Researcher: The target is an HTH hxlR-type domain-containing protein from Bacillota.

Target sequence: MQQTEETELFVECPVASVQKVVRGKWSMVILSFLRHKTLRFGALSRKMPMVTQANLTKELRMLESYGLIHREVYPQVPPKVEYSLTEMGHKFMPVLDALETFASTYESENEKVVNP

Starting nanobody binder, numbered sequentially: QVQLQESGGGLVQPGSSLRLSCAASGFTFSEYSMHWVRQAPGKGPEWVSSILYLFGLTNYATSVKGRFSISRDNPSKTLYLQMNSLRPEDSAVYYCAADDPDDDSENPFGPTYRGQGTQVTVSS

Co-folded model of the target and the binder:
């Protein structure tokens, strides 16, 4: 339908499309750890003791499916799995830096607004 | 050289409150996730709480959730644990721990560095 296509032009904001990519509760935390170094699954799990391995796996698969991280499996016994930022993942880092700066200010001034 | 020094422990009655502090030096404090781990006599280490460097996200072990509160003050390089409604089972040596963001080890026993600990004893 033509009206649907024109209406969807107004709602297809580029920012909204990108927001869905990092919507996961832990997505930005995982990306932040990976900006420092390629990490194995066990290292990520150790850094995030509050996250179950099932939820960590789910978040990693989502980030991989959106092209922000690369998963490498080494065929050894037991298998070694490493995660790293892709080129697109690295391009996200300035956005993460801006969010970190804003979050510090927002948290100190409005600490109960986002945590009901 | 990384240094972590816990303080604020003591002997208290059940239902009391204590506030633990951890003074940190030798690393960029604001870039490290920080943790509290405790160890009771004859038991292995138990993770208590974490505050991640990203957004200051906090989380707690089920056994302390709602009673304990972790916080940090990056300018003073100090980590805190407010412990309310203390129970005898909270008695342990409490360790402050720091996780180097570049540490890629899969060590299941926790963060990269920890301090010497402070004793908390809750008894009637």
């Amino acid at each position: 339908m033509q009206q649907t296509e024109e209406t969807e032009l107004f709602v297809e904001c580029p920012v909204a499309s990108v927001q869905k990519v990092v919507r996961g509760k832990w997505s930005m935390v995982i990306l932040s750890f990976l900006r420092h170094k390629t990490l194995r699954f066990g290292a990520l799990s150790r850094k995030m003791p509050m996250v179950t391995q099932a939820n960590l796996t789910k978040e990693l698969r989502m980030l991989e499916s959106y092209g922000l991280i690369h998963r490498e499996v080494y065929p050894q016994v037991p298998p070694k799995v490493e995660y790293s930022l892709t080129e697109m993942g690295h391009k996200f880092m300035p956005v993460l830096d801006a969010l970190e700066t804003f979050a510090s200010t927002y948290e100190s001034e409005n600490e109960k607004v986002v945590n009901p | 050289q990384v240094q972590l020094q816990e303080s604020g422990g003591g002997l208290v009655q059940p239902g009391s409150s204590l506030r633990l502090s951890c003074a940190a030096s030798g690393f960029t404090f604001s870039e490290y996730s920080m943790h509290w781990v405790r160890q009771a006599p004859g038991k292995g280490p138990e993770w208590v709480s974490s505050i991640l460097y990203l957004f200051g996200l906090t989380n707690y072990a089920t056994s302390v959730k709602g009673r304990f509160s972790i916080s940090r003050d990056n300018p003073s390089k100090t980590l805190y644990l407010q412990m309310n409604s203390l129970r005898p089972e909270d008695s342990a040596v409490y360790y402050c721990a720091a996780d180097d963001p570049d540490d890629d080890s899969e060590n299941p026993f926790g963060p990269t560095y920890r301090g010497q600990g402070t004793q908390v004893t809750v008894s009637s």

Modeller: All structures and effects on binding here are a prediction model's presumably reasonable guesses, not measurements.

Researcher: Determine whether binding rises after Leu54Tyr/Asp99Trp in the binder.

Modeller: No, predicted binding falls sharply. Leu54 in CDR2 lies against target Met28, Val29, Ser32 and Glu100, while Asp99 in CDR3 forms salt bridges with target Arg46 and Lys47. The variant has no reliable placement. Added bulk or lost charge could be responsible. The starting design remains the template, the best so far, on which each step builds.

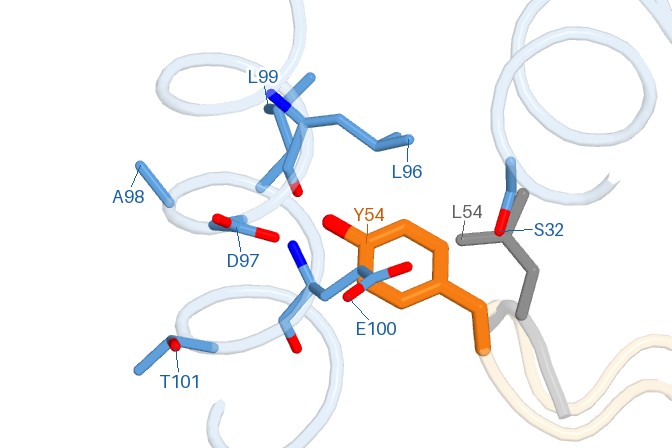
Leu54Tyr overlaid on the earlier pose near target Ser32 and Glu100, with the old side chain gray, the new one orange and target residues blue. In every panel, a dashed line is a polar contact in that particular model; only those that persist from model to model count as bonds in the text.

Researcher: Does Asp102Tyr weaken binding?

Modeller: No, it is predicted to strengthen it. In CDR3, Asp102 only grazes target His36 and Lys37. Tyrosine rests against that histidine, as binder Tyr53 now does too, so ring-to-ring packing probably helps. This becomes the template.

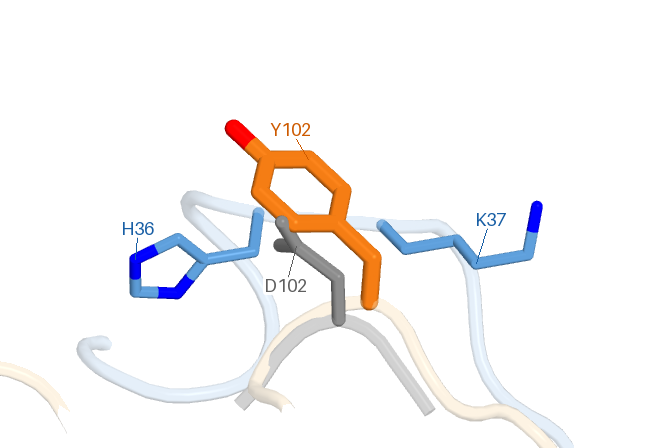
Asp102Tyr beside target His36 and Lys37.

Researcher: Explain what Pro101Ala/Asp103Leu does to binding.

Modeller: It severely impairs modelled binding. In the template's CDR3, Pro101 touches target His36, while Asp103 pairs with target Arg46 and makes backbone hydrogen bonds to it and Lys47. No dependable complex emerges, perhaps because the loop loses both rigidity and charge.

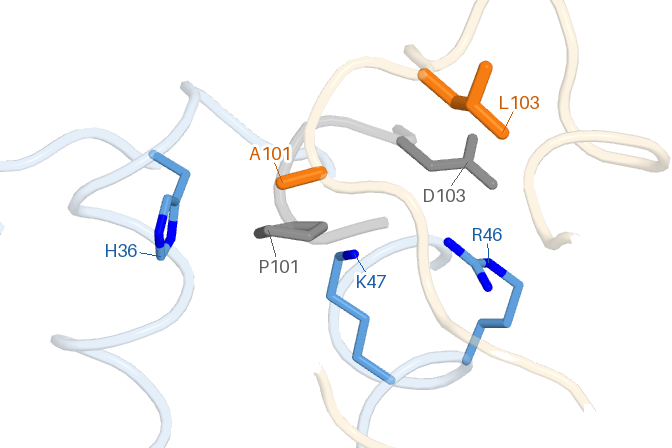
Pro101Ala/Asp103Leu overlaid on the earlier pose, with target His36, Arg46 and Lys47.

Researcher: If we make Glu106Tyr, do we lose affinity?

Modeller: Yes, predicted affinity falls steeply. This CDR3 glutamate lies against target Arg40 and Gly42, forming a salt bridge with the arginine. Tyrosine cannot supply that charge, a likely cost, though the variant's placement is too uncertain to read contacts from.

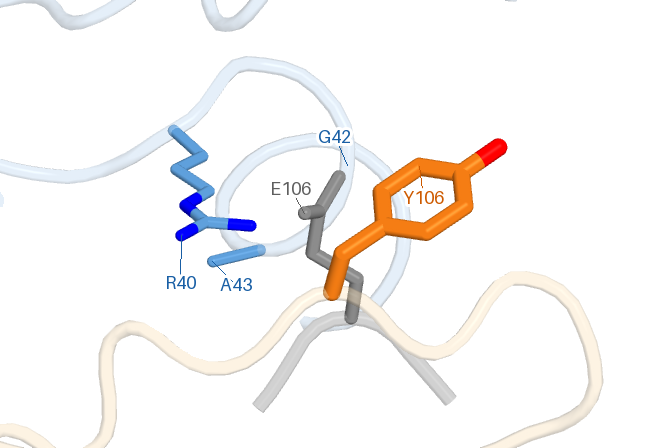
Glu106Tyr near target Arg40, Gly42 and Ala43.

Researcher: What is the net effect of giving the template Tyr53Gln/Glu106Tyr?

Modeller: A net loss in predicted binding. Tyr53 in CDR2 hydrogen-bonds to target Ser32 and touches Phe33 and His36, whereas glutamine hardly reaches the target. Tyr106 still meets target Gly42 but loses the Arg40 salt bridge. Small contact gains elsewhere do not clearly explain why the pair fares less badly than Glu106Tyr alone.

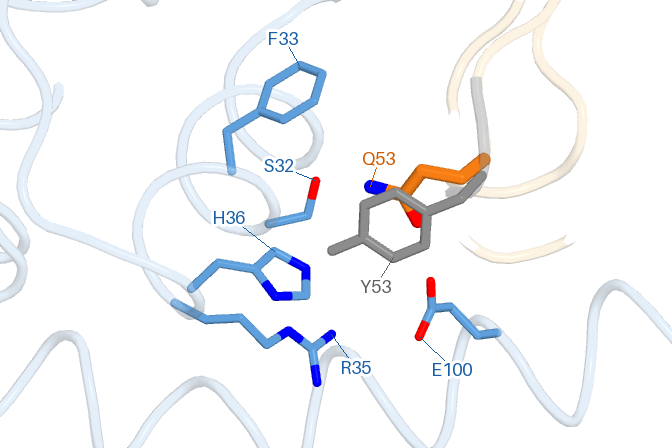
Tyr53Gln with target Ser32, Phe33, His36 and Glu100.

Researcher: Does binding rise after Asp99Gly/Tyr102Ile?

Modeller: No, it is expected to fall greatly, with no trustworthy bound arrangement. Glycine cannot make Asp99's salt bridges to target Arg46 and Lys47, and isoleucine lacks the ring that meets target His36. Either loss could matter.

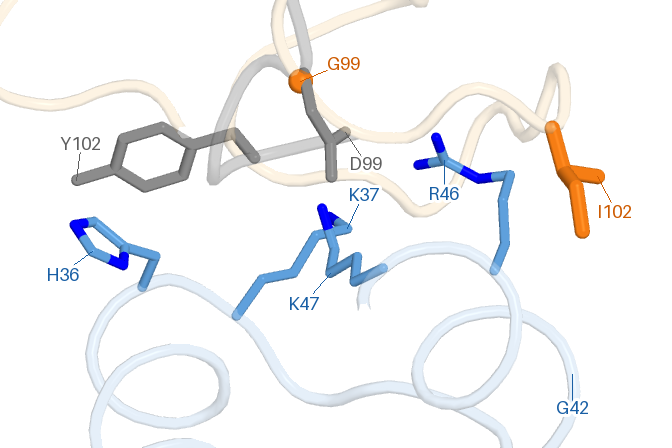
Asp99Gly/Tyr102Ile overlaid on the earlier pose, with target His36, Arg46 and Lys47.

Researcher: Does Asp103Ser/Pro111Tyr weaken binding?

Modeller: No, modelled binding strengthens. Ser103 trades the salt bridge to target Arg46 for a hydrogen bond and keeps the backbone bond to Lys47. Position 111, also in CDR3, only brushes target Arg46 before and after, while binder Phe55 gains contact with target Leu96. These shifts do not clearly explain the gain. Both mutations enter the template.

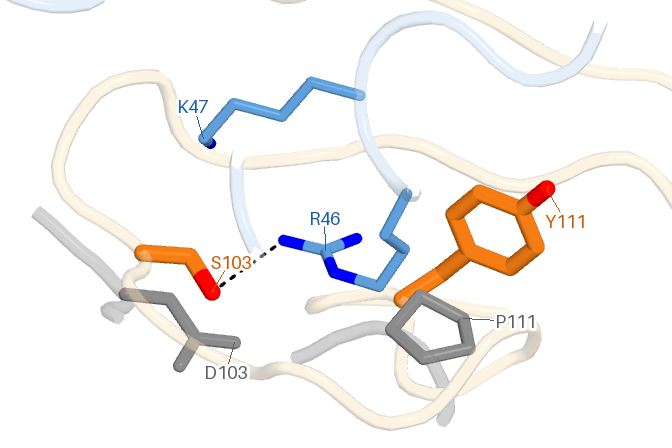
Asp103Ser/Pro111Tyr with target Arg46 and Lys47.

Researcher: Explain what Asp104Trp does to binding.

Modeller: It greatly impairs predicted binding. Asp104 in CDR3 sits against target Lys37, and with tryptophan the binder has no convincing placement. A small acid presumably suits that lysine better than a bulky ring.

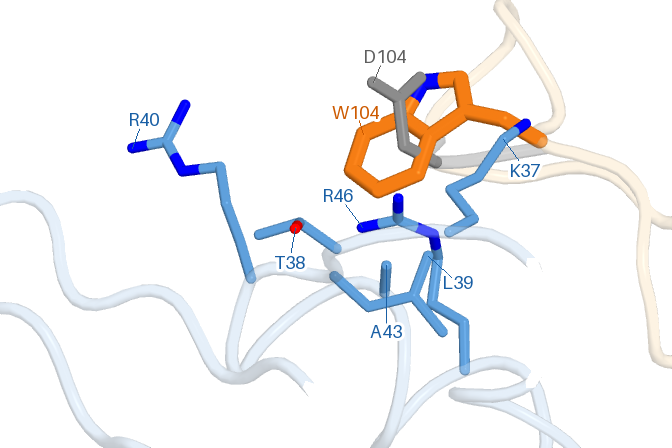
Asp104Trp near target Lys37, Leu39 and Arg40.

Researcher: If we make Asp100Glu, do we lose affinity?

Modeller: Yes, computed affinity drops sharply. Either residue at this CDR3 position makes a backbone hydrogen bond to target Lys47, although binder Phe55 loses target Leu96. The contacts hardly explain so large a loss; the longer side chain may disturb the loop.

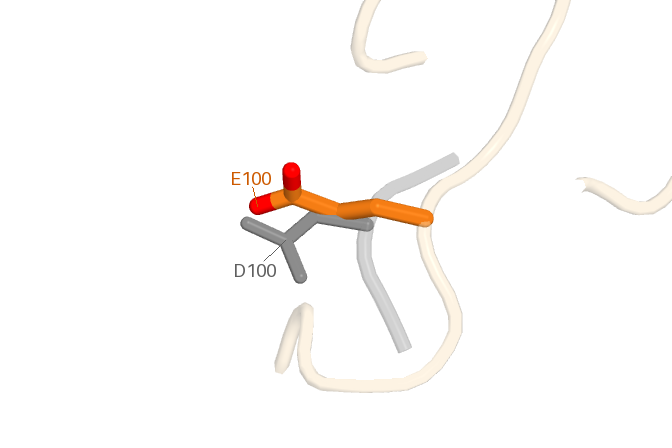
Asp100Glu in the binder, with no target residue close enough to be drawn.

Researcher: What is the net effect of Leu54His/Asn107Ser?

Modeller: Essentially none on predicted binding. His54 exchanges leucine's contacts with target Met28 and Val29 for packing and a hydrogen bond at Ser32, and binder Leu52 loses target Val29. Position 107 in CDR3 skims target Arg46 either way. Gains and losses may cancel, and the template stays.

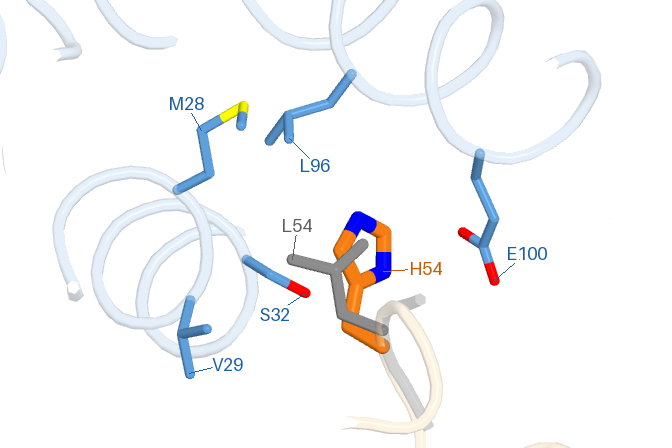
Leu54His with target Met28, Val29 and Ser32.

Researcher: Determine whether binding rises after Tyr53Asp/Pro101Gln.

Modeller: No, modelled binding falls steeply. Tyr53 engages target Ser32 and Phe33, and Pro101 meets target His36, but their replacements cannot be placed reliably. A poorly accommodated charge or a looser CDR3 might be the cause.

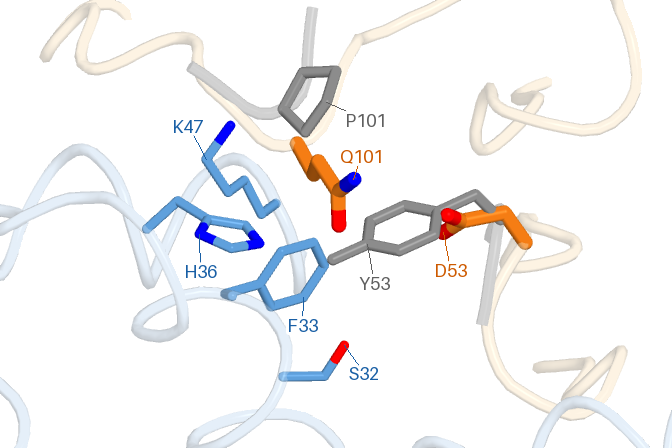
Tyr53Asp/Pro101Gln with target Ser32, Phe33, His36 and Lys47.

Researcher: Does Leu52Arg weaken binding?

Modeller: Yes, the predicted loss is large, leaving no credible complex. Leu52 in CDR2 rests on target Val29, a nonpolar spot that probably cannot accommodate a long, charged side chain.

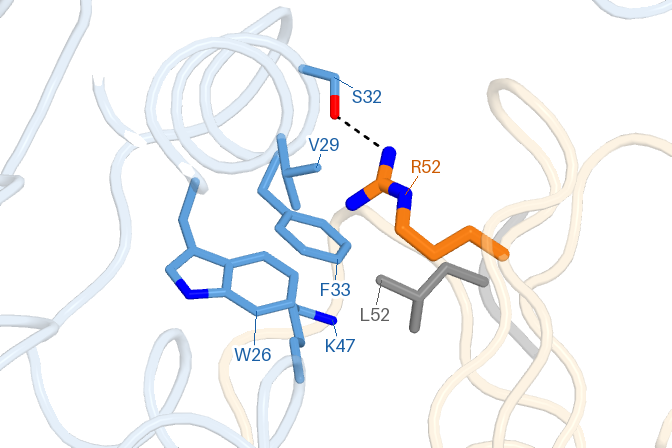
Leu52Arg near target Val29, Phe33 and Lys47.

Researcher: Explain what Leu54Ile does to binding.

Modeller: It enhances predicted binding. Leucine touches target Met28 and Val29, while isoleucine touches Val29, Ser32 and Glu100. Branching nearer the backbone may fit this helical surface better, even though binder Leu52 loses target Val29. Ile54 joins the template.

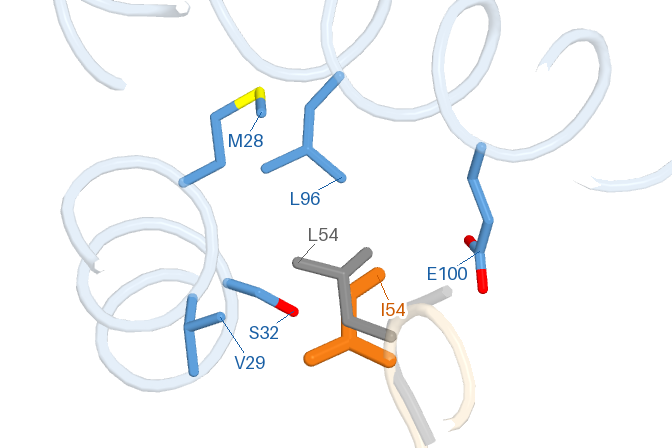
Leu54Ile with target Met28, Val29, Ser32 and Glu100.

Researcher: If we make Ser103Trp, do we lose affinity?

Modeller: Yes, expected affinity falls greatly. Serine hydrogen-bonds to target Arg46 and, through its backbone, to Lys47. Tryptophan leaves the binding arrangement unresolved and is probably too bulky for this polar spot.

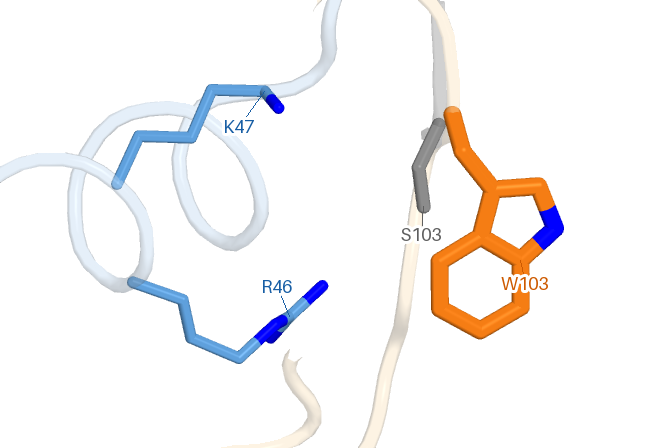
Ser103Trp beside target Arg46 and Lys47.

Researcher: What is the net effect of Tyr102Arg/Asp104Ile?

Modeller: A large net loss in computed binding. Arg102 still touches target His36, and Ile104 keeps target Lys37 and adds Leu39. However, binder Asp99 and Ser103 lose their bonds to target Arg46, and binder Glu106 no longer lies against target Arg40. Despite some new contacts, a less negative CDR3 seems poorly matched to this basic surface.

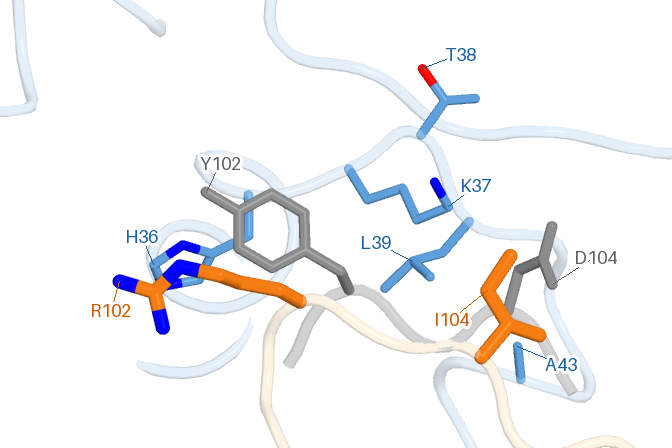
Tyr102Arg/Asp104Ile with target His36, Lys37 and Leu39.

Researcher: Does binding rise after Pro101Asp/Gly110Glu?

Modeller: No, predicted binding drops heavily, and the placement becomes uncertain. In the template, Pro101 meets target His36 and Gly110 grazes target Arg46. Proline and glycine may shape CDR3 in ways that extra negative charge cannot replace.

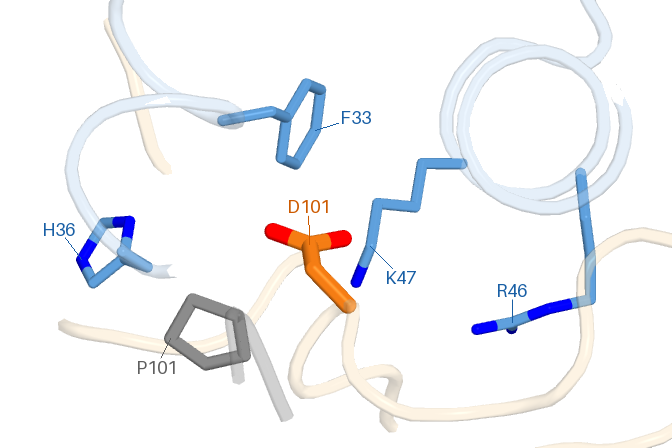
Pro101Asp overlaid on the earlier pose, near target Phe33, His36, Arg46 and Lys47.

Researcher: Does Ser103Asp/Asn107Glu weaken binding?

Modeller: No, it strengthens modelled binding. Asp103 regains its salt bridge and backbone bond to target Arg46, which position 107 still scarcely reaches. Binder Pro101 and Glu106 add hydrogen bonds to target Lys47 and Gly42, respectively, and binder His35 meets target Pro49. Better charge matching is plausible, though neither mutation is tested alone. Both enter the template.

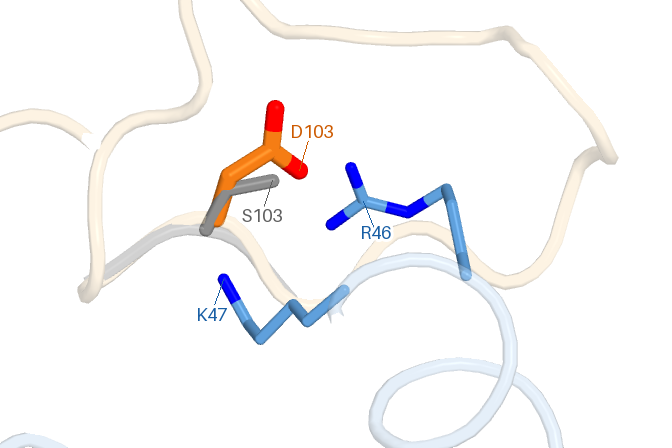
Ser103Asp beside target Arg46 and Lys47.

Researcher: Explain what Tyr53Val does to binding.

Modeller: It leaves predicted binding about unchanged. Tyrosine's contacts with target Ser32, Phe33 and His36 vanish, and valine makes no lasting ones. Binder Ile54 and Phe55 newly reach target Phe33 and Val29, respectively, which may compensate. The template keeps Tyr53.

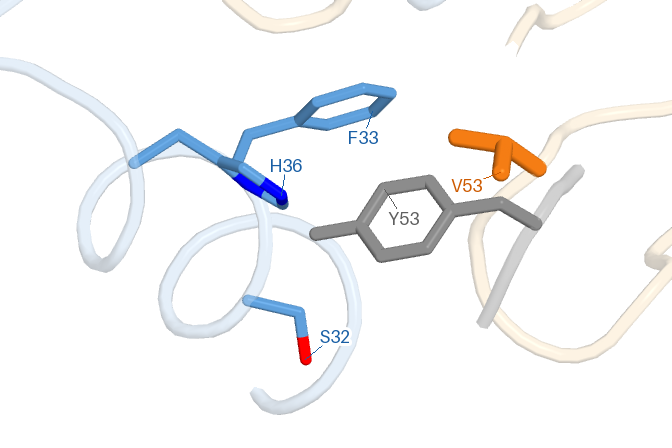
Tyr53Val with target Ser32, Phe33 and His36.

Researcher: If we make Ser50Met/Leu57Pro, do we lose affinity?

Modeller: Yes, predicted affinity falls sharply. In CDR2, the new methionine presses on target Pro49 and Met50, which serine only brushes, while proline loses leucine's faint contacts around target Trp26 and Val29. Binder Glu106 and Tyr111 lose hydrogen bonds to the target backbone at Gly42 and Arg46. Crowding or a distorted CDR2 may shift the binder.

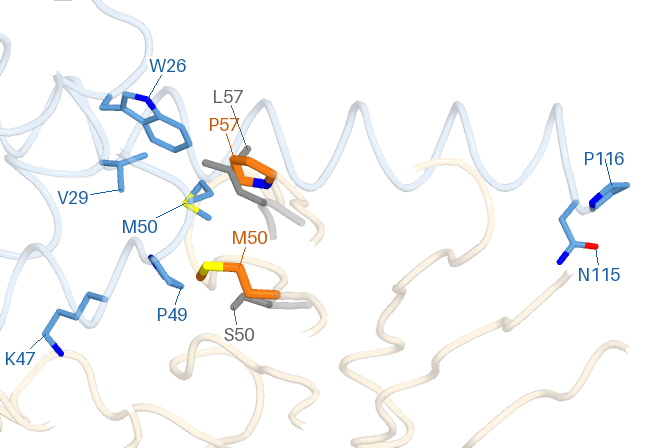
Ser50Met/Leu57Pro with target Trp26, Val29, Pro49 and Met50.

Researcher: Which design is best overall?

Modeller: The template carrying Leu54Ile/Asp102Tyr/Asn107Glu/Pro111Tyr, with position 103 back to aspartate. It is predicted to bind far better than the start, with a confidently modelled interface.

Its sequence: QVQLQESGGGLVQPGSSLRLSCAASGFTFSEYSMHWVRQAPGKGPEWVSSILYIFGLTNYATSVKGRFSISRDNPSKTLYLQMNSLRPEDSAVYYCAADDPYDDSEEPFGYTYRGQGTQVTVSS

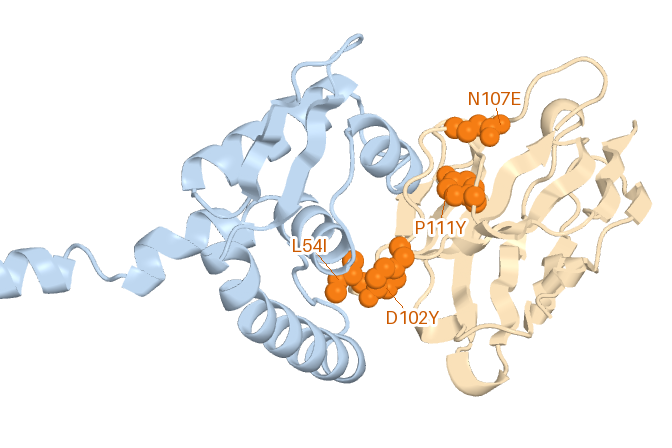
The whole final complex, with the target pale blue, the binder pale orange and side chains that differ from the start as orange spheres.

Researcher: What does this target want from a binder?

Modeller: The predictions favor an acidic CDR3 facing target Lys37, Arg40, Arg46 and Lys47, with binder Asp99, Asp103, Asp104 and Glu106 supplying salt bridges, though serine is workable at 103. They favor aspartate over glutamate at binder position 100, and Pro101 and an aromatic Tyr102 against target His36. Binder Glu107 and Tyr111 arrive only in paired mutations, so their own value is uncertain.

In CDR2, they favor nonpolar Leu52, Ile54 and Phe55 around target Met28 and Val29, while binder position 53 accepts valine as well as tyrosine. Binder His35, Trp47 and Asn59 cover target Pro49 and Met50.

They disfavor arginine at binder position 52 and large uncharged side chains at 99, 103, 104 or 106. Replacing Pro101 or introducing Ser50Met/Leu57Pro also looks costly, although that evidence, like the evidence at 99, comes only from paired mutations.